Stepwise mutation of a minibinder designed against ribosomal RNA large subunit methyltransferase H

The target was ribosomal RNA large subunit methyltransferase H from Calditrichota.

Target sequence: MEQGGYHEAAPRQIRTAISAKSKMLKIKIISVGRIKQKGWQAAESEYSQRIMRYAKLEHVFVKDAFLESIRNAKKVMALEADSILRKIKKNEFTVALDRQGEQMSSQEFAGFLSFKTLHGVSKITFVVGGPLGLAKEFLKKVDLILSLSQMTLPHELSKVILLEQIYRAFSILKNEKYHK

Starting binder sequence: HLLFPLSMEEIFFLVAEEIIQQMMRLASEVKNPKAKELVKEDKEKMKKLVEEAIEKKKQGKESDWKLLKEFLRKAQELFEEFFPELQELFEEEQ

Modelled complex:
């Protein structure tokens, strides 16, 4: 797997170029629970397939503890946070979804993805919390807190909107008609 | 529109179903029979919210994003009223 540089000044002596394909962005989405509603599942599948044309996409699931929330919502959120942390490796740029996070336009989000890729980030990990959201202690540990909306969104809808925005960002970066 | 391939009506129904399923999952852990009554009441209220949102969409006076924000706010308020009431029923049956 040795790579060499490309030399334009000597057309006959083209050195082995570093492969650009090894720099395809990896996107991991860690979700609390799977999407259960068939309509959301269809949207999830559609946007996931569209994203895969531009990035390596991985869906990772942690068990939801939502049924225990009657007794102690903070404990539920902490258990979910612990499970999420076990799915994050060192050197991953982490983005948590929370309504109080930084808002971005679609153009700004596309720029964010492009900027991170250009500056050596090979994997971005997005975290979608369960129905109660993400623990404050977990939010303090991520690299970015992103807001998809100032509204509190249902957590399955939040994942679908995230996937749509990721696809839209690639459409913007490729100057495609989807984003109008 | 907002979330191809879904229509706004489908989005309203899916949001409503998601919230009601959360209520039903929680209520299934509460033995007090009033928990089922609470879910039943909230299902009817949610149905009315969906019907109102669909009617507003038909009128065409507001953007899809504005309609969704208003619907989500009302649907979230319904859950926020439901959860403490369910917790009280749970504690009463300890």
């Amino acid at each position: 797997m040795e790579q060499g540089g490309y030399h334009e000044a000597a057309p006959r002596q083209i050195r082995t170029a570093i492969s650009a394909k090894s720099k395809m962005l990896k996107i991991k989405i860690i979700s609390v629970g799977r999407i259960k509603q068939k309509g959301w599942q269809a949207a999830e599948s559609e946007y996931s397939q569209r994203i895969m044309r531009y990035a390596k996409l991985e869906h990772v699931f942690v068990k939801d503890a939502f049924l225990e929330s009657i007794r102690n919502a903070k404990k539920v959120m902490a258990l979910e946070a612990d499970s999420i942390l076990r799915k994050i490796k060192k050197n991953e740029f982490t983005v948590a979804l929370d309504r109080q996070g930084e808002q971005m336009s679609s153009q700004e989000f596309a720029g964010f993805l492009s900027f991170k890729t250009l500056h050596g980030v090979s994997k971005i990990t997005f975290v979608v919390g369960g129905p109660l959201g993400l623990a404050k202690e977990f939010l303090k540990k991520v690299d970015l807190i992103l807001s998809l909306s100032q509204m509190t969104l249902p957590h399955e809808l939040s994942k679908v909107i995230l996937l749509e925005q990721i696809y839209r960002a690639f459409s913007i970066l490729k100057n495609e008609k989807y984003h109008k | 529109h907002l979330l191809f391939p879904l229509s706004m009506e489908e989005i309203f129904f899916l949001v409503a179903e998601e919230i009601i399923q959360q209520m039903m999952r929680l209520a299934s852990e509460v033995k007090n029979p009033k928990a089922k009554e609470l879910v039943k009441e909230d299902k009817e209220k949610m149905k009315k919210l969906v019907e109102e949102a669909i009617e507003k969409k038909k009128q065409g006076k507001e953007s899809d994003w504005k309609l969704l924000k208003e619907f989500l706010r009302k649907a979230q308020e319904l859950f926020e009223e439901f959860f403490p009431e369910l917790q009280e029923l749970f504690e009463e049956e300890q």

All structures and effects on binding were computed, not measured.

V15A/E18L/L26V was predicted to render the binder far less potent than the starting design, the initial reference. Binder Glu18 had hydrogen-bonded to target Trp40 and the backbone of His155 and Glu156, which leucine cannot do. Binder Val15 had rested on target Trp40, and Leu26 on target Phe66 and Ile70. With both also shortened, no reliable complex emerged.

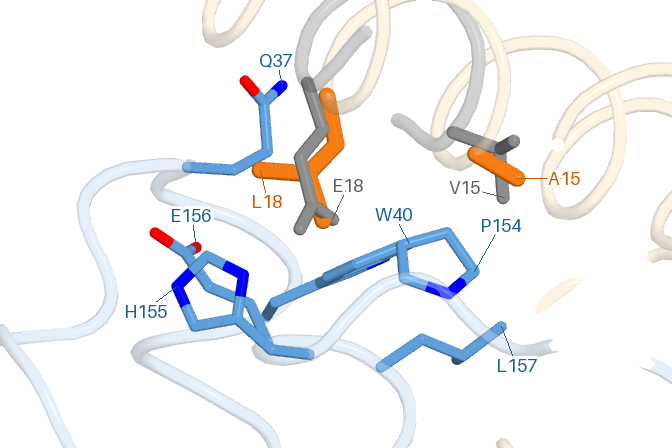
E18L and V15A near target Trp40, His155 and Glu156, with old side chains gray, new ones orange and target residues blue. In every panel, a dashed line is a polar contact in that particular model; a bond that most other predictions lack is treated as absent in the text.

Scoring L3M/R25Q/K69R suggested poorer binding. Binder Leu3 had lain against target Val160, Ile161 and Glu164, whereas methionine reached only Leu157. Binder Gln25 lost the salt bridge from Arg25 to target Asp64, while Arg69 kept the contact with target Met151. The first two changes seemed the likelier causes.

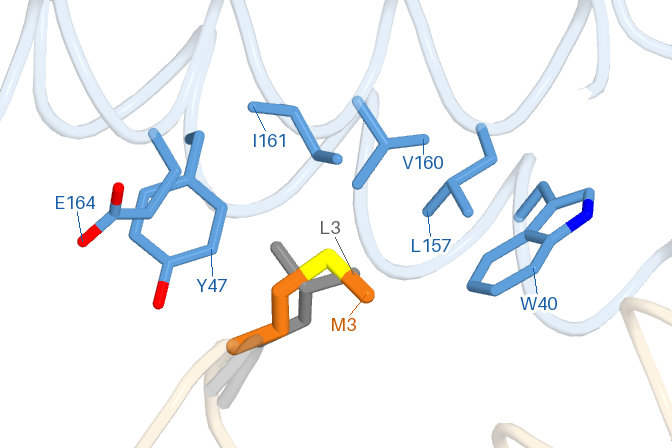
L3M near target Leu157, Val160, Ile161 and Glu164.

With F4R/E17L/V30A, binding was expected to fall sharply, and the binder could not be placed with confidence. Its Glu17 and Val30 had only grazed the target, but Phe4 had packed against target Glu46 and Arg50. An arginine there may have been repelled by Arg50.

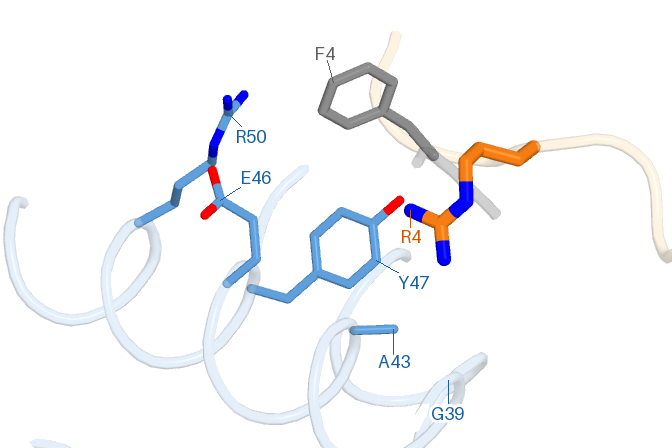
F4R near target Glu46, Tyr47 and Arg50.

The binder bearing V15R/E17D/E18A was modelled as adhering far worse than the reference, again without a dependable pose. Alanine removed the hydrogen bonding of binder Glu18, and a long, charged side chain replaced the valine beside target Trp40. Either could have disrupted the site.

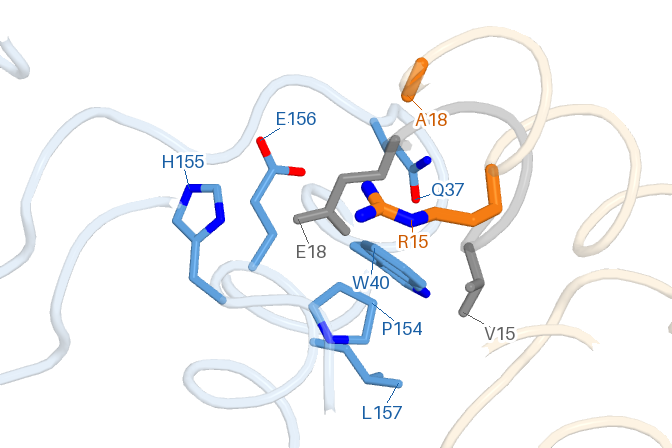
E18A and V15R near target Trp40, His155 and Glu156.

L6F/Q22N/K69E gave a better predicted binder and became the reference. Binder Leu6 had touched only target Trp40, whereas the larger phenylalanine also covered Gly39 and Ala43. Binder Glu69 added a hydrogen bond to target Ser149, and Asn22 kept target Phe66 but lost Pro131. Elsewhere, binder Glu18 gained a bond to the backbone of target Leu157. The gain could not be assigned to one mutation.

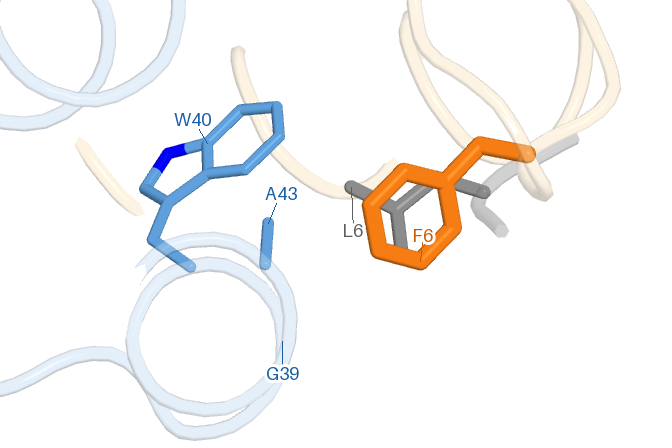
L6F near target Gly39, Trp40 and Ala43.

E18M/R25L/F83Y was predicted to leave the binder much less potent, and no credible complex formed. Hydrophobic side chains could replace neither the hydrogen bonds of binder Glu18 nor the salt bridge from Arg25 to target Asp64. These losses probably outweighed the hydroxyl added to binder Phe83, near target Ser69.

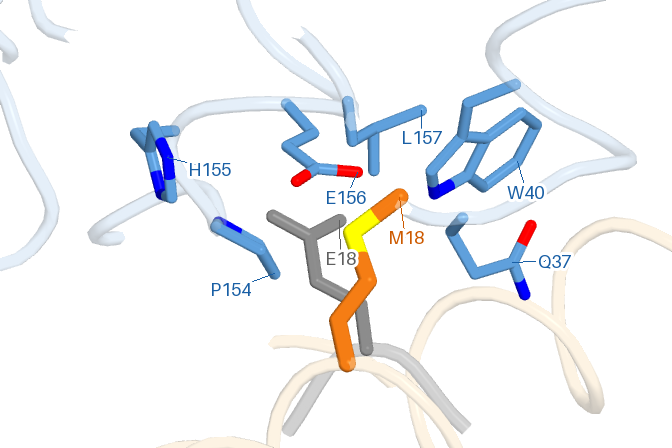
E18M, laid onto the earlier design's pose, near target Trp40, His155, Glu156 and Leu157.

Evaluation of I11V/E69A/R73L suggested much poorer binding. Binder Ala69 still touched target Met151 but could not bond to Ser149. Binder Leu73 lost the contact Arg73 had made with that methionine, and Val11 lost a marginal one with target Trp40. These modest changes did not fully explain so large a decline.

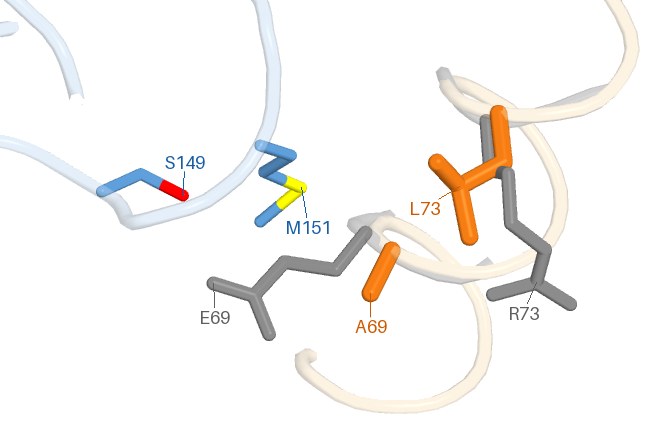
E69A and R73L near target Ser149 and Met151.

For E29V/E70D/Q76N, binding was expected to increase, and this candidate became the reference. Binder Gln76 had only brushed target Thr152, Leu153 and Pro154, but the shorter asparagine hydrogen-bonded to the Thr152 backbone. Binder Val29 offered target Leu67 a more hydrophobic partner than glutamate, while position 70 made no lasting contact. The new bond and the valine may both have helped.

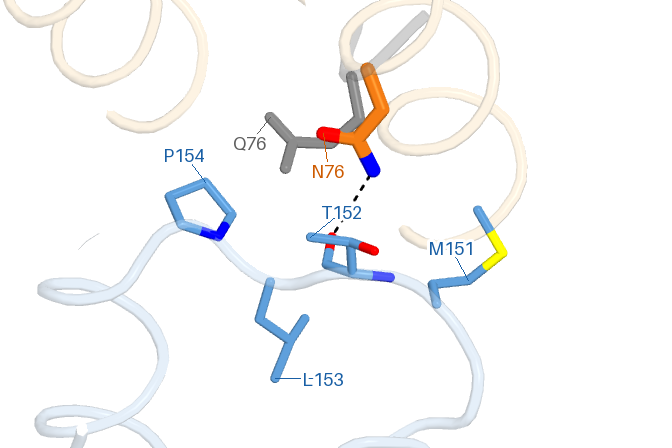
Q76N near target Thr152, Leu153 and Pro154.

The V15T/Q87K/F90Y binder was predicted to hold the target about as well as the reference, which was retained. Binder Lys87 preserved the bond from Gln87 to the backbone of target Ile70. Binder Tyr90 kept its packing on target Ile70 and Arg71 and added a hydrogen bond to the latter, while Thr15 settled against target Leu157. The added contacts brought no evident net benefit.

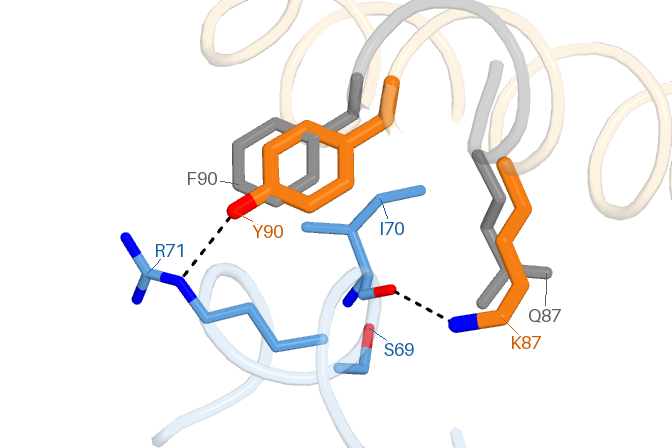
Q87K and F90Y near target Ile70 and Arg71.

L3I/F83Y/Q87D yielded a far worse predicted binder. Binder Ile3 retained target Trp40 and Val160 but lost Ile161 and Glu164, perhaps because it branches closer to the backbone. Binder Asp87 traded its contacts with target Ile70 for a salt bridge to Arg71, and Tyr83 bonded to the Ile70 backbone instead. The new polar contacts apparently failed to compensate.

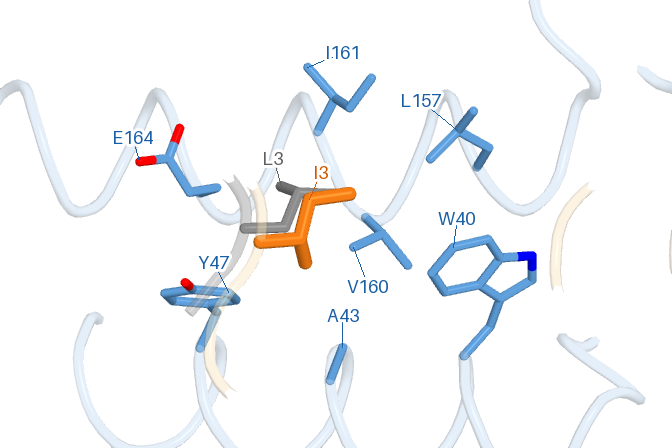
L3I near target Trp40, Val160, Ile161 and Glu164.

E18Q/L26H/E69Q was expected to reduce potency greatly. Binder Gln18 stayed against target Pro154 and Glu156 but lost all the glutamate's hydrogen bonds. This suggested that a carboxylate, well suited to accepting bonds from backbone NH groups, was worth its proximity to the acidic Glu156. Binder His26 gained a bond to target Ser69, and Gln69 largely withdrew from target Met151.

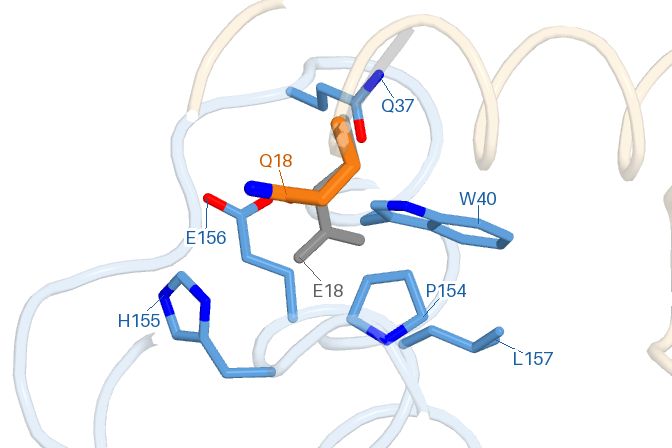
E18Q near target Trp40, Pro154, His155, Glu156 and Leu157.

Assessment of V15I/L26E/Q87F pointed to much poorer binding. Binder Glu26 bonded to target Ser69 but placed a charge against the nonpolar Phe66, with which binder Asn22 lost contact. Binder Phe87 could not bond to the backbone of target Ile70. Both changes plausibly outweighed the packing of binder Ile15 on target Leu157.

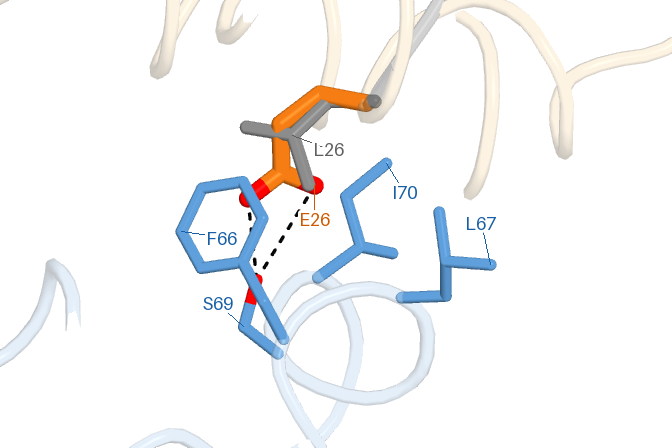
L26E near target Phe66 and Ser69.

With F6P/L86F/F90M, predicted binding dropped steeply. Binder Pro6 scarcely reached target Trp40 and left Ala43 uncovered, while Met90 kept target Ile70 but lost Arg71. Binder Phe86 met target Ile70 as leucine had. Removing two aromatic rings may have loosened the interface, where binder Glu18 also lost its bond to target Leu157.

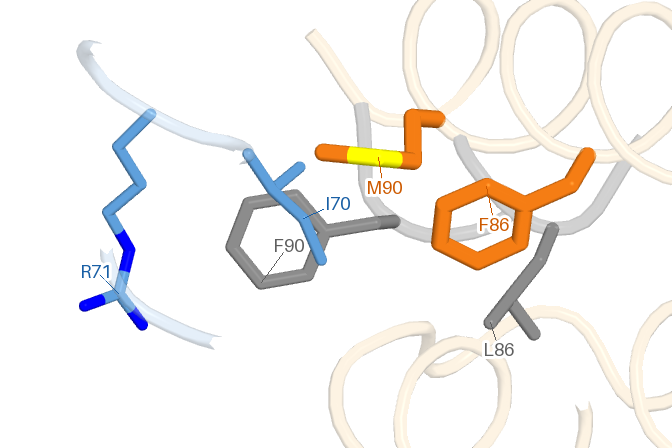
F90M and L86F near target Ile70 and Arg71.

The binder carrying E17V/N22S/R25Q was modelled as attaching less well than the reference. Binder Val17 still touched target Gln37 but without a hydrogen bond, and Ser22 remained on target Phe66. Binder Gln25 again gave up the salt bridge to target Asp64, which removing a like charge near target Lys36 did not appear to offset.

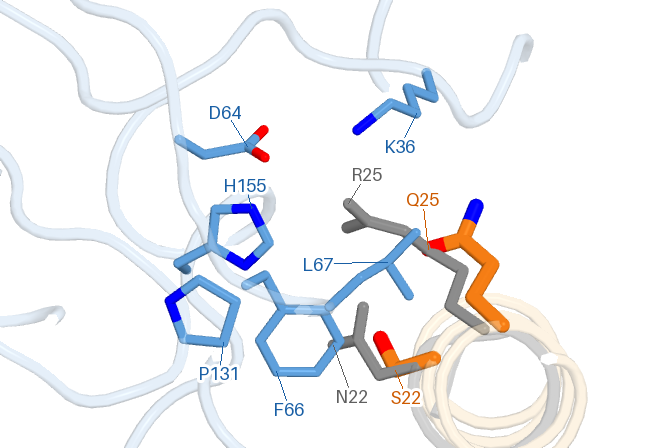
R25Q and N22S near target Lys36, Asp64 and Phe66.

F4P/P5L/W65M produced a better predicted binder and was carried forward. Binder Pro5 had made no stable contact, but leucine there packed against target Ala43, Glu46 and Tyr47. Binder Pro4 met target Glu164, whereas Phe4 had contacted Tyr47 and Arg50, and Leu2 now reached target Ile161. This rearranged loop may have more than repaid the contacts with target Ser149 and Ile161 lost with binder Trp65.

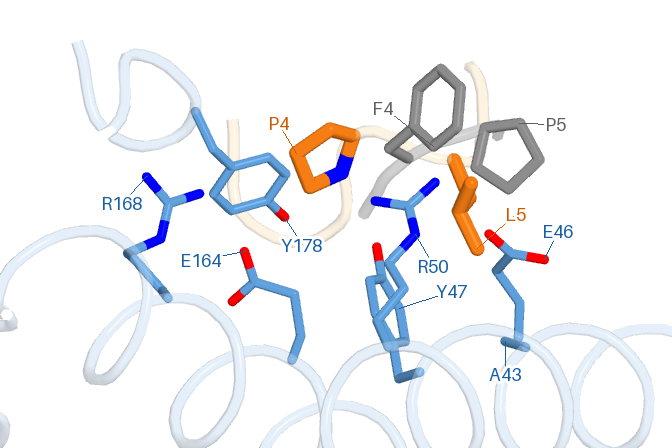
F4P and P5L near target Ala43, Glu46, Tyr47 and Glu164.

This candidate, combining F4P/P5L/L6F/Q22N/E29V/W65M/K69E/E70D/Q76N, was the best overall. It was predicted to bind far better than the starting design, through a confidently modelled interface.

Final binder sequence: HLLPLFSMEEIFFLVAEEIIQNMMRLASVVKNPKAKELVKEDKEKMKKLVEEAIEKKKQGKESDMKLLEDFLRKANELFEEFFPELQELFEEEQ

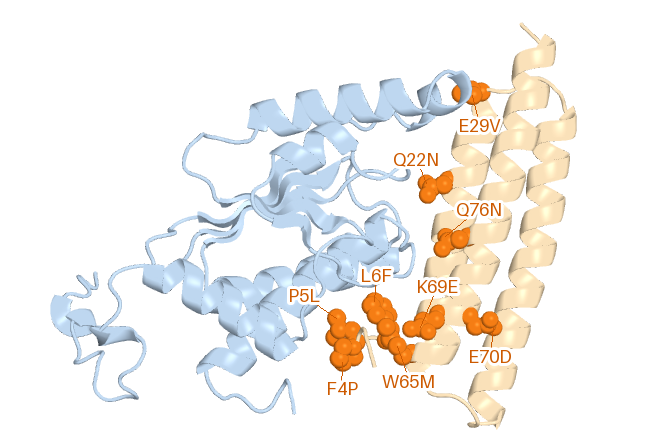
The final complex, with the target pale blue, the binder pale orange and side chains differing from the start as orange spheres.

Although no mutation was tested alone, the predictions most consistently favored glutamate at binder position 18, bonded to target Trp40 and the backbone from His155 to Leu157. They also favored binder Arg25 opposite target Asp64, and a hydrophobic N-terminal loop, with Leu3 on target Val160 and Ile161, Leu5 on Ala43 and Tyr47, and Phe6 on Trp40. Nonpolar binder Leu26 and Val29 suited target Phe66 and Leu67, while Glu69 and Asn76 suited target Met151 and Thr152. Around target Ile70 and Arg71, the predictions preferred a long hydrogen-bond donor at binder position 87 and an aromatic ring at 90.

The changes to avoid, on these predictions, were replacing binder Glu18, even with glutamine, neutralizing Arg25, exchanging Leu3 for methionine or isoleucine, and making position 26 smaller or polar. An extra hydrogen bond at the edge of the site did not by itself signal better predicted binding.